# Side-chain changes in a nanobody against an archaeal DUF424 protein

The target was a DUF424 domain-containing protein from Archaea.

Target sequence: MIYLKINKTEQNEIIALCDSNLIGKSFSEKDLNLDVNERFYKGDVLDEDKIVKILMNARNINIVGEEAMRLAVKHNIVEKENIIKIKNIPHSIIFEI

Starting nanobody, numbered sequentially along the chain: QVQLQESGGGLVQPGGSLRLSCAASGFTVSTYQMRWYRQAPGEEREFVAFISGRRGYTNYADSVKGRFTISRDNGKNTLYLQMNSLKPEDTAVYFCVAMRAFIPSSWGQGTQVTVSS

Predicted complex (target, then binder):
Amino acid sequence: MIYLKINKTEQNEIIALCDSNLIGKSFSEKDLNLDVNERFYKGDVLDEDKIVKILMNARNINIVGEEAMRLAVKHNIVEKENIIKIKNIPHSIIFEI
Amino acid sequence: QVQLQESGGGLVQPGGSLRLSCAASGFTVSTYQMRWYRQAPGEEREFVAFISGRRGYTNYADSVKGRFTISRDNGKNTLYLQMNSLKPEDTAVYFCVAMRAFIPSSWGQGTQVTVSS
């Protein structure tokens, strides 16, 4: 099950896509840290089509977890070479430059 | 310095065609996911199409699928949008963007992954 969270600030919007079973967990490997905190990642469960439309219009995307990453790769939102793993948890951040 | 310069817009009759160009400098278009958006006055921008970085896979908004084709010429470092069968609802300012992935360059230096709230 995948959560989608829209994290808005006054000037920015970050779309977080996360496997539900990772919520509240932290992972560290060497100098890399991944904290899957509820406030940022725990959002709504949406249909795949709606997730894709939101990601196509997003300026900043943060993806954590195998199920969420498989969806993003399936739709070519993320390429495999742009995925890092922290304790075997895939993570990718994509943003408009 | 990264720069994107769009060109090729103009006035065209319904059913006509235009080809937009997006010349890039300061980076290589084949390494980034490149996207086209359009924006009519008073509206938020609308996704039109993207082409993935190395593999060149393409995606389109439903409203343009079958009529528009995104492509690139890596030798000229240029992104294109071929627009056929144009309709009045396609009237907008069109602009291109590059999407970058945040990737550590090596394990030895380390890279902080920060998730802000």

All structures and outcomes described here were predicted by computation, and none was measured experimentally.

## 1. Arg35Asn + Tyr57Asn + Ile103Asn

In the starting binder, Arg35 in CDR1 hydrogen-bonded to the backbone of target Leu55 and Met56. Tyr57 in CDR2 rested against target Asn76, and Ile103 in CDR3 grazed target Asn82. Checked in silico, the candidate looked like a large downgrade, and no reliable binding mode emerged. Asparagine may have been too short to replace Arg35, although the other changes could also have contributed.

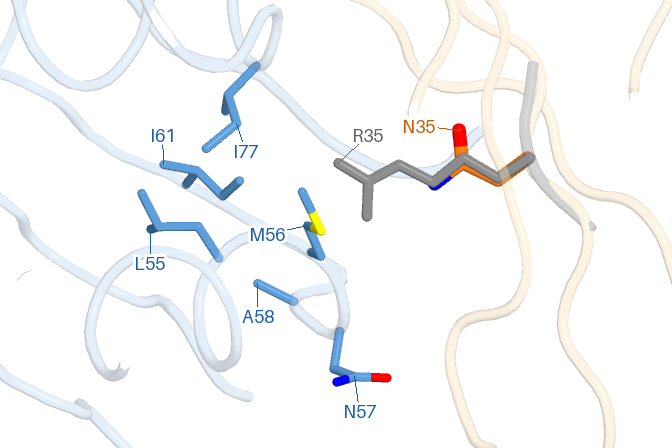
Arg35Asn near target Leu55, Met56 and Ile77, with the old side chain in gray, the new in orange and target residues in blue. Here and below, any dashes link polar atoms that lie close in one sampled model; the discussion ignores those that don't recur across predictions.

## 2. Met99Phe + Ala101Ser + Phe102Arg

Within CDR3, Met99 lay against target Ile94, Phe95 and Glu96, Ala101 against target Asn82, and Phe102 against target Ile93 and Phe95. Computed binding was essentially unaltered, and the parent sequence was kept. Phe99 additionally reached target Ala58 and Arg59, and Ser101 hydrogen-bonded to target Asn82. Arg102 preserved a backbone hydrogen bond with target Ile93 but lost contact with Phe95, so gains and losses may have cancelled.

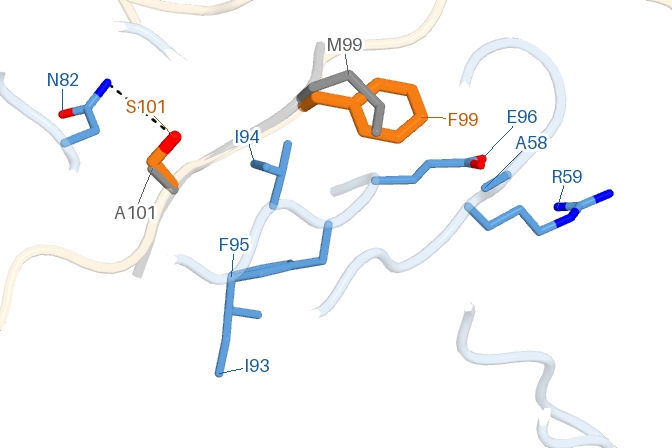
Met99Phe + Ala101Ser among target Ala58, Arg59, Asn82 and Ile93 to Glu96.

## 3. Gly53Arg + Ala98Ser

The backbone of Gly53 in CDR2 hydrogen-bonded to target Glu79, while that of Ala98 in CDR3 paired with target Ile97. The changes were predicted to disfavor complex formation strongly, and the binder could not be placed with confidence. Glycine permits backbone angles that other residues resist, so its loss may have distorted CDR2, but Ala98Ser was not excluded as a cause.

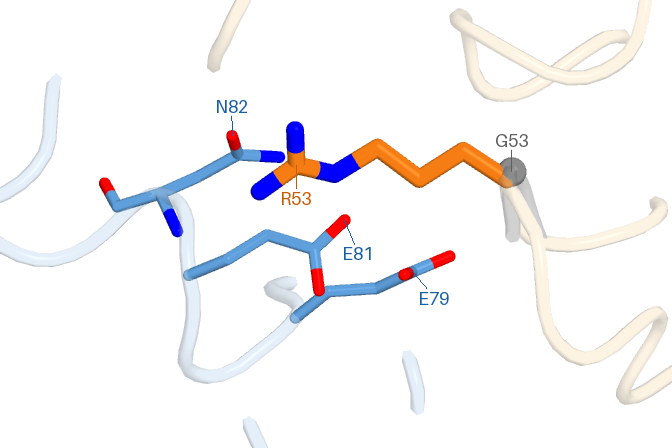
Gly53Arg superimposed on the parent pose, near target Glu79, Glu81 and Asn82.

## 4. Arg55Asn + Met99Tyr + Ile103Leu

Binder Arg55 and Ile103 only brushed target Glu79 and Asn82, respectively, whereas Met99 lay along target Ile94 to Glu96. With these changes, the modelled hold on the target loosened greatly. No dependable complex remained to explain why. Phenylalanine had been accommodated at position 99 in candidate 2, so an aromatic ring alone seemed an insufficient reason.

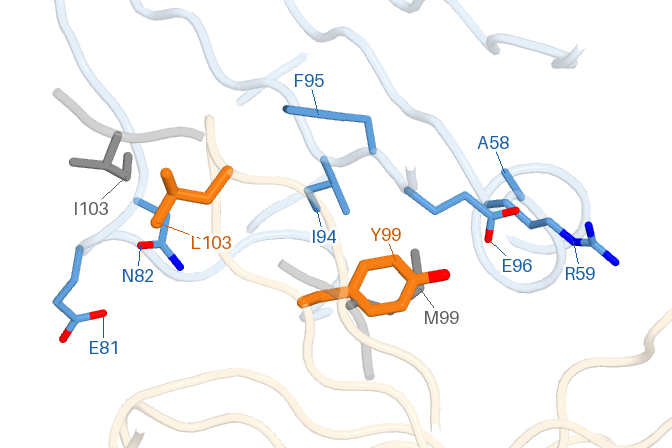
Met99Tyr + Ile103Leu beside target Arg59, Asn82 and Ile94 to Glu96.

## 5. Ser52Val + Phe102Trp

Ser52 in CDR2 hydrogen-bonded to target Glu79, and Phe102 in CDR3 contacted target Ile93 and Phe95. The candidate was predicted to bind more tightly than the parent sequence and replaced it.

Val52 now leaned on target Glu79, which lost its hydrogen bonds to the backbone of binder Gly53 and Arg54. Trp102 retained packing and backbone pairing with target Ile93, and binder Val2 reached target Ile97. Burial of more nonpolar surface may have outweighed the lost polar contacts, though neither change could be credited separately.

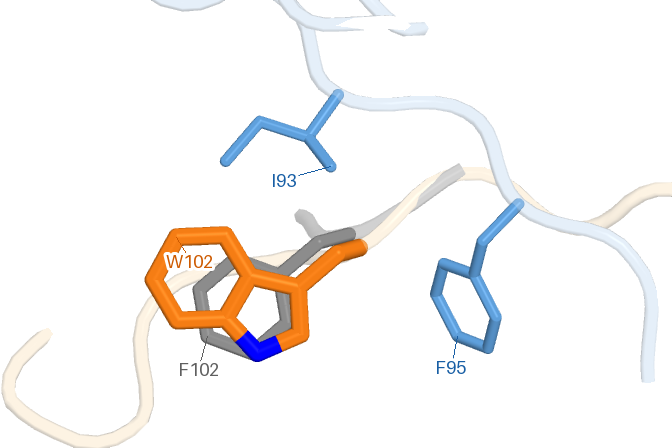
Phe102Trp beside target Ile93 and Phe95.

## 6. Gly53Tyr + Asn59Arg

In CDR2, Gly53 now scarcely met target Glu79, while Asn59 touched target Met56 and hydrogen-bonded to the backbone of His75. Predicted binding suffered severely. Tyr53 settled against target Glu79, and Arg59 still engaged target Met56 and His75. However, binder Arg35 lost its bond to target Leu55 and its packing against Met56, and binder Pro104 left target Ile84. The larger side chains may have displaced contacts elsewhere.

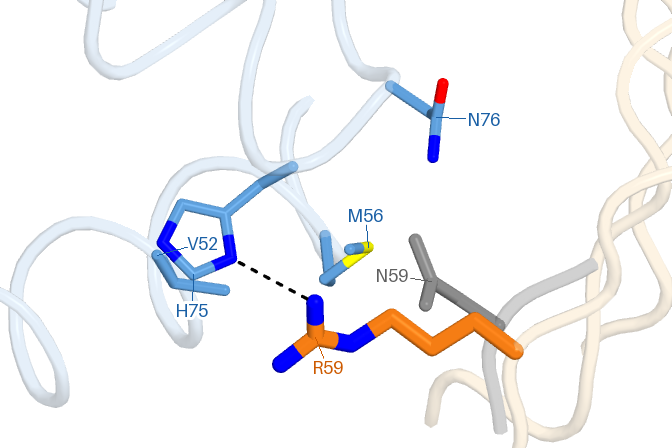
Binder Asn59Arg with the target's Val52, Met56, His75 and Asn76.

## 7. Val52Leu + Ala101Ser

Binder Val52 rested on target Glu79, and Ala101 on target Asn82. In silico, this pair looked like a downgrade. Leu52 additionally reached target Asn76, and Ser101 stayed against target Asn82 without hydrogen-bonding to it, while binder Pro104 lost target Ile84. Leucine may have nudged the binder aside, or the serine hydroxyl may have been buried without a partner.

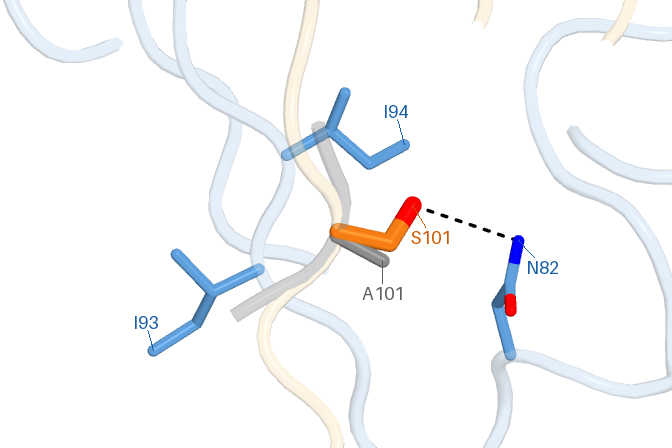
Ala101Ser near target Asn82, Ile93 and Ile94.

## 8. Arg35Thr + Ala101Thr

Binder Arg35 bonded to the target backbone at Leu55 and Met56, and Ala101 sat against target Asn82. Computed binding was far weaker, with no well-defined complex. As in candidate 1, a short side chain at position 35 probably could not span the gap to the target, although branching at position 101 might also have interfered.

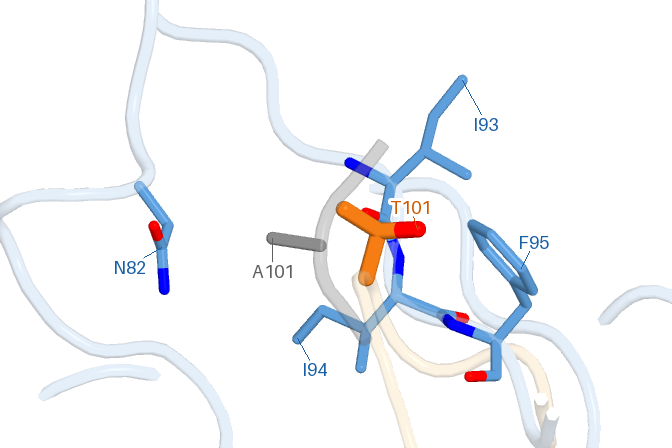
Ala101Thr overlaid on the parent pose, with target Asn82 and Ile93 to Phe95.

## 9. Met99Arg + Arg100Lys + Ala101Gln

In CDR3, Met99 covered target Ile94 to Glu96, Arg100 paired with the backbone of target Phe95 and touched Ile97, and Ala101 met target Asn82. The changes were predicted to favor complex formation and entered the parent sequence.

The binder shifted on the target. Arg99 hydrogen-bonded to the backbone of target Ile77 while still touching Ile94, and Lys100 was left almost free. Gln101 lay against target Val78, Glu79 and Asn82, bonding to the Glu79 backbone and to Ser92. Binder Trp102 gained a bond to the backbone of target Asn82. Long polar side chains plausibly supplied hydrogen bonds that methionine and alanine could not, though the changes were assessed only together.

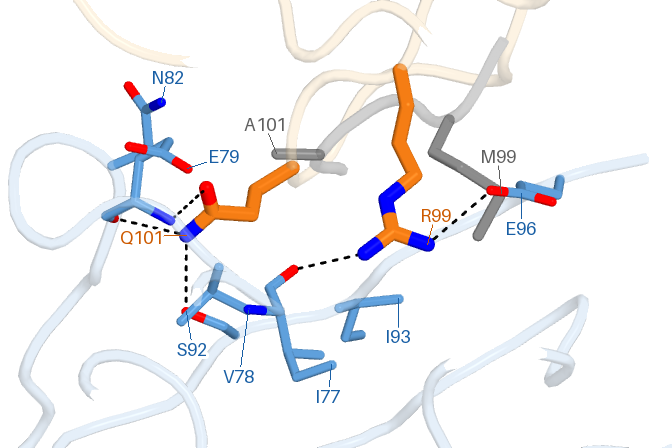
Met99Arg + Ala101Gln among target Ile77, Val78, Glu79, Asn82 and Ser92.

## 10. Gln33Asn + Phe50Ser + Trp102Met

Gln33 in CDR1 bonded to the backbone of target Asn76, Phe50 in CDR2 covered target Met56 and Asn76, and Trp102 spanned target Asn82, Ile84 and His91 to Ile93. With these changes, the binder's predicted hold loosened sharply. Asn33 kept the backbone bond, but Ser50 made no lasting contact, and Met102 retained only target Ser92 and Ile93. The salt bridge from binder Arg45 to target Glu96 also disappeared. Removing the broad aromatic surfaces was the likeliest cause.

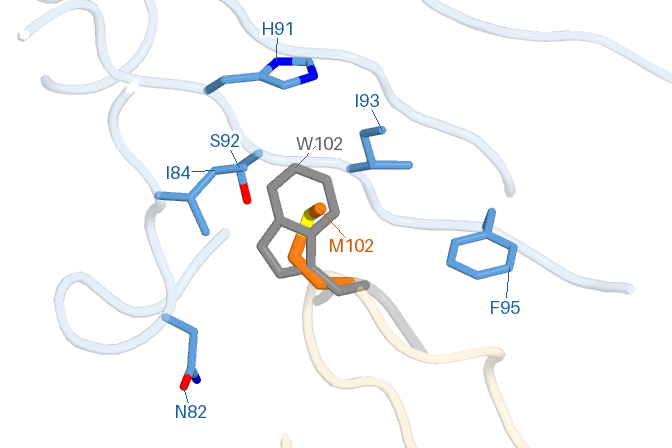
Trp102Met beside target Asn82, Ile84 and His91 to Ile93.

## 11. Arg99Trp + Gln101Met + Trp102Ser

Binder Arg99, Gln101 and Trp102 hydrogen-bonded to the target backbone at Ile77, Glu79 and Asn82, respectively. The candidate was predicted to bind far more loosely than the parent sequence, and its placement was uncertain. The CDR3 network probably could not survive, since methionine lacks glutamine's amide, serine lacks tryptophan's surface, and tryptophan lacks arginine's flexible reach.

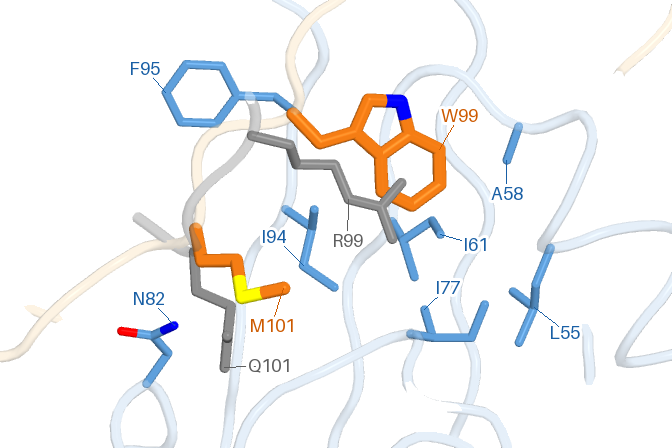
Arg99Trp + Gln101Met near target Leu55, Ile77, Asn82 and Ile94.

## 12. Val52Ser + Arg99Met + Gln101Ala

These changes restored starting residues where Val52 touched target Asn76 and Glu79, Arg99 bonded to target Ile77, and Gln101 bonded to target Glu79 and Ser92. Modelled binding suffered. The pose shifted and the restored residues resumed their original contacts, while binder Trp102 lost its bond to target Asn82 and its packing against Ile84. This suggested that Arg99 and Gln101 helped to seat the tryptophan, although position 52 had changed as well.

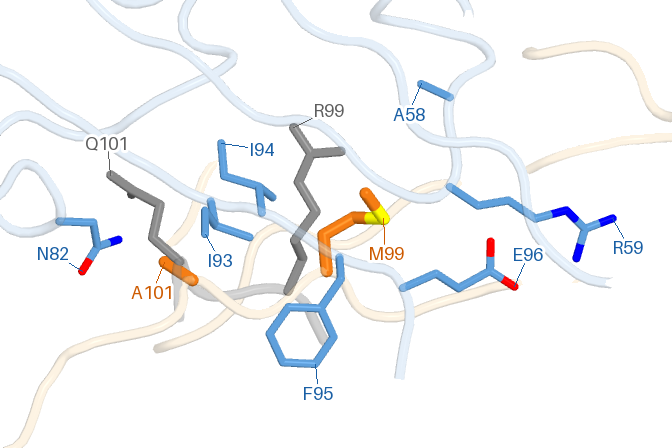
Arg99Met + Gln101Ala with target Asn82 and Ile93 to Glu96.

## 13. Tyr57Asp + Pro104His

Tyr57 in CDR2 made only glancing contact with target Asn76, while Pro104 in CDR3 nestled against target Phe95 and Ile97. Examined in silico, the candidate appeared to be a major downgrade and yielded no trustworthy pose. Proline may have supplied both loop rigidity and a nonpolar fit to the target's C-terminus, though the new charge at position 57 was another possible cause.

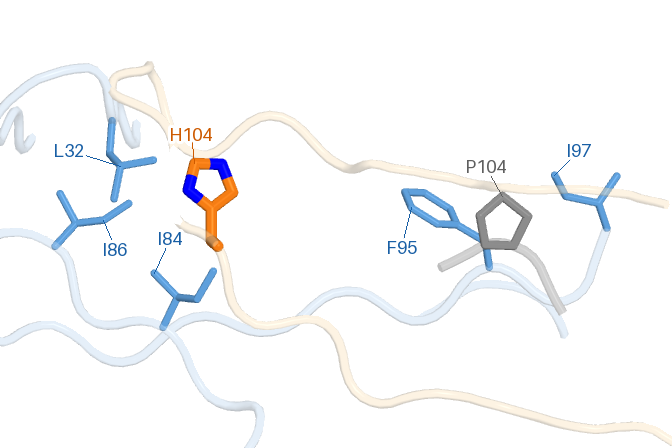
Pro104His placed on the parent pose, near target Ile84, Phe95 and Ile97.

## 14. Ile103Leu + Ser105Glu

In CDR3, Ile103 skimmed target Phe95, while Ser105 hydrogen-bonded to that residue's backbone and lay against target Glu96. The computation gave much weaker binding and no convincing arrangement of the chains. Glutamate would remove the serine hydroxyl and might repel target Glu96. Ile103Leu had also been part of candidate 4, however, and could not be assumed harmless.

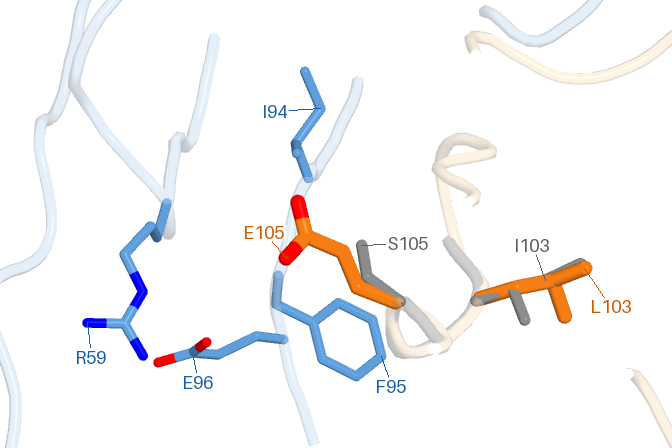
Ile103Leu + Ser105Glu beside target Arg59 and Ile94 to Glu96.

## 15. Arg99Gln + Pro104Asp

Binder Arg99 reached the backbone of target Ile77, and Pro104 contacted target Phe95 and Ile97. The pair was expected to disfavor complex formation heavily, and no interface could be assigned reliably. Glutamine may have fallen short of target Ile77, while aspartate would have brought a charge against nonpolar side chains.

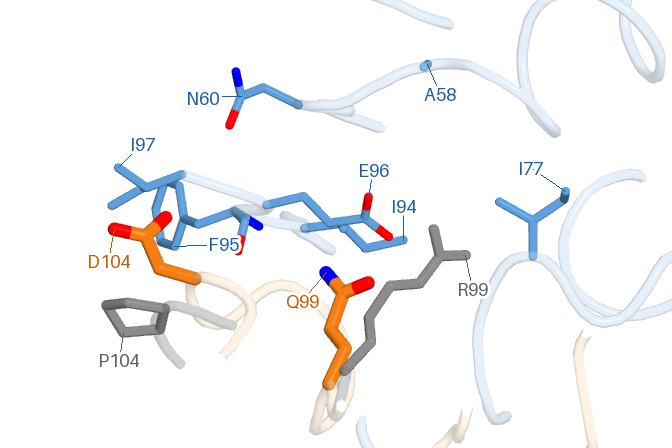
Arg99Gln + Pro104Asp mapped onto the parent pose, with target Ile77 and Ile94 to Ile97.

## 16. Phe50Tyr + Arg55Ser

In CDR2, Phe50 lay across target Met56 and Asn76, whereas Arg55 had no persistent partner on the target. With these changes, the predicted hold tightened greatly, and the candidate became the parent sequence.

Tyr50 preserved the ring contacts and added a hydrogen bond to target Asn76, while Ser55 stayed disengaged. In the binder framework, Tyr37 switched its bond from target Glu96 to the Met56 backbone, and Trp107 bonded to target Glu96. Tyrosine plausibly suited this partly polar surface, although removing the charge at position 55 may also have helped.

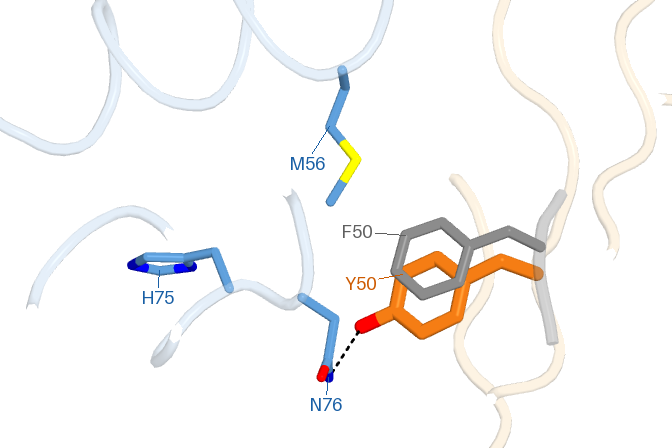
Phe50Tyr with target Met56, His75 and Asn76.

## 17. Gly53Val + Trp102Tyr + Ile103Lys

Binder Gly53 and Ile103 lightly touched target Glu79 and Phe95, respectively, while Trp102 bonded to target Asn82 and covered Ile84 and His91 to Ile93. Binding was predicted to be far looser than for the parent sequence, with no settled pose. Tyrosine may not have reproduced the indole's fit. Equally, every candidate altering Gly53 or Ile103 had fared badly, hinting at roles in loop shape.

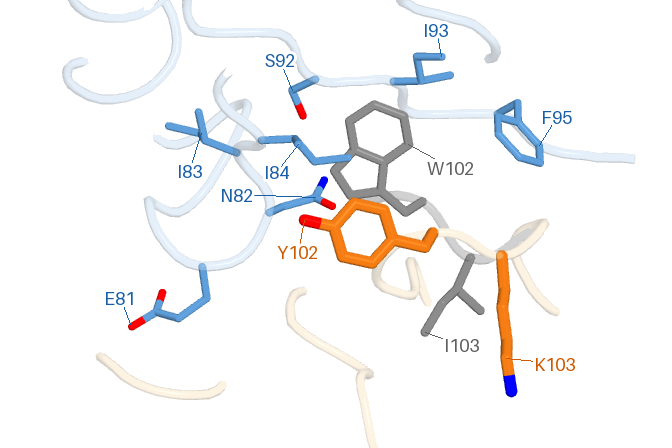
Trp102Tyr + Ile103Lys near target Asn82, Ile84, Ile93 and Phe95.

## 18. Val52Tyr + Trp102Met

Binder Val52 touched target Asn76, and Trp102 occupied the target patch around Ile84 and Ile93. Computed binding suffered greatly, and the complex was poorly defined. Methionine had covered less of this patch in candidate 10 and probably did so again, while tyrosine may have crowded position 52.

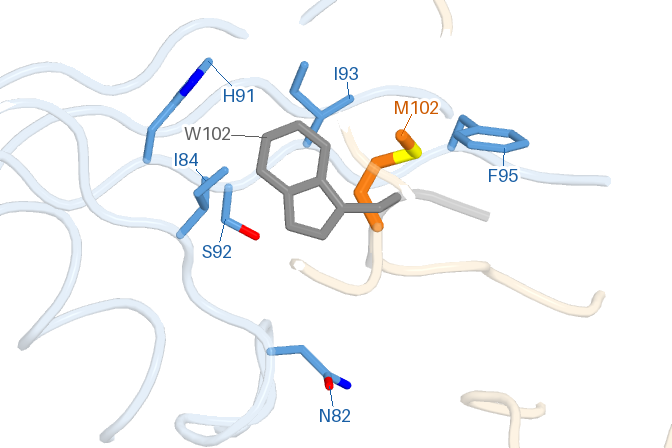
Trp102Met among target Asn82, Ile84, Ser92 and Ile93.

## 19. Tyr50Gly + Trp102Phe

Binder Tyr50 engaged target Met56 and Asn76, and Trp102 reached target Asn82, Ile84 and His91 to Ile93. Checked in silico, the candidate looked like a downgrade. Gly50 had no stable contact. Phe102 kept target Ile84, Ser92 and Ile93 but lost His91 and the bond to Asn82. Retaining a nonpolar ring may explain why the decline was milder than in the candidates carrying Met102.

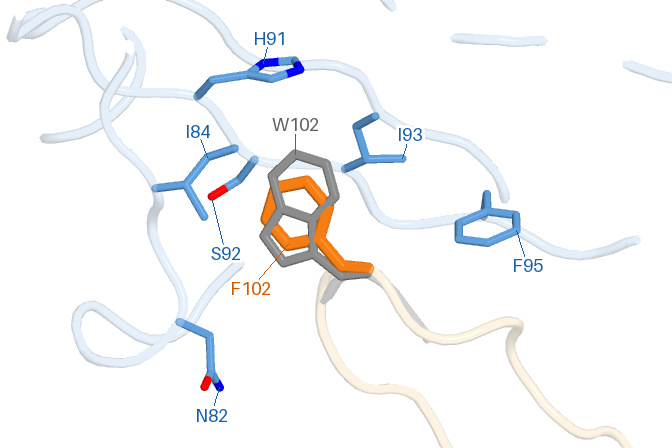
Trp102Phe beside target Asn82, Ile84 and His91 to Ile93.

## The resulting design and the target's preferences

Candidate 16 was the best design overall and was predicted to bind far better than the starting nanobody. It carried Phe50Tyr + Ser52Val + Arg55Ser + Met99Arg + Arg100Lys + Ala101Gln + Phe102Trp.

Final sequence: QVQLQESGGGLVQPGGSLRLSCAASGFTVSTYQMRWYRQAPGEEREFVAYIVGRSGYTNYADSVKGRFTISRDNGKNTLYLQMNSLKPEDTAVYFCVARKQWIPSSWGQGTQVTVSS

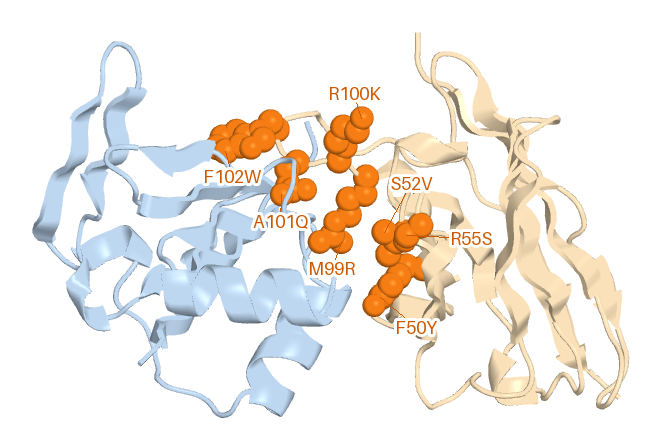
The whole final complex, with the target in pale blue, the binder in pale orange and side chains differing from the start as orange spheres.

The predictions favored a CDR3 that combined hydrogen bonds to the target backbone with nonpolar packing. Long hydrogen-bond donors suited positions 99 and 101, with arginine reaching target Ile77 and glutamine reaching target Glu79 and Ser92. Tryptophan suited position 102, where it could both cover target Ile84 and Ile93 and bond to Asn82. Compact Pro104 and Ser105 followed the target's C-terminal segment.

In CDR2, the predictions favored tyrosine at position 50, against target Met56 and Asn76, and a modest side chain such as valine at 52. Binder Gln33 and Arg35 bonded to the backbone of target Asn76. The framework also took part, with Tyr37 and Phe47 at target Met56, and Arg45 and Trp107 at target Glu96.

Because changes were always made in combination, the warnings for individual binder positions remained inferences. The predictions disfavored candidates that shortened Arg35, removed the ring at position 50, enlarged Val52, or replaced Arg99, Gln101 or Trp102. They also argued against acidic residues at 104 or 105, and against altering Gly53 or Ile103, however little these touched the target.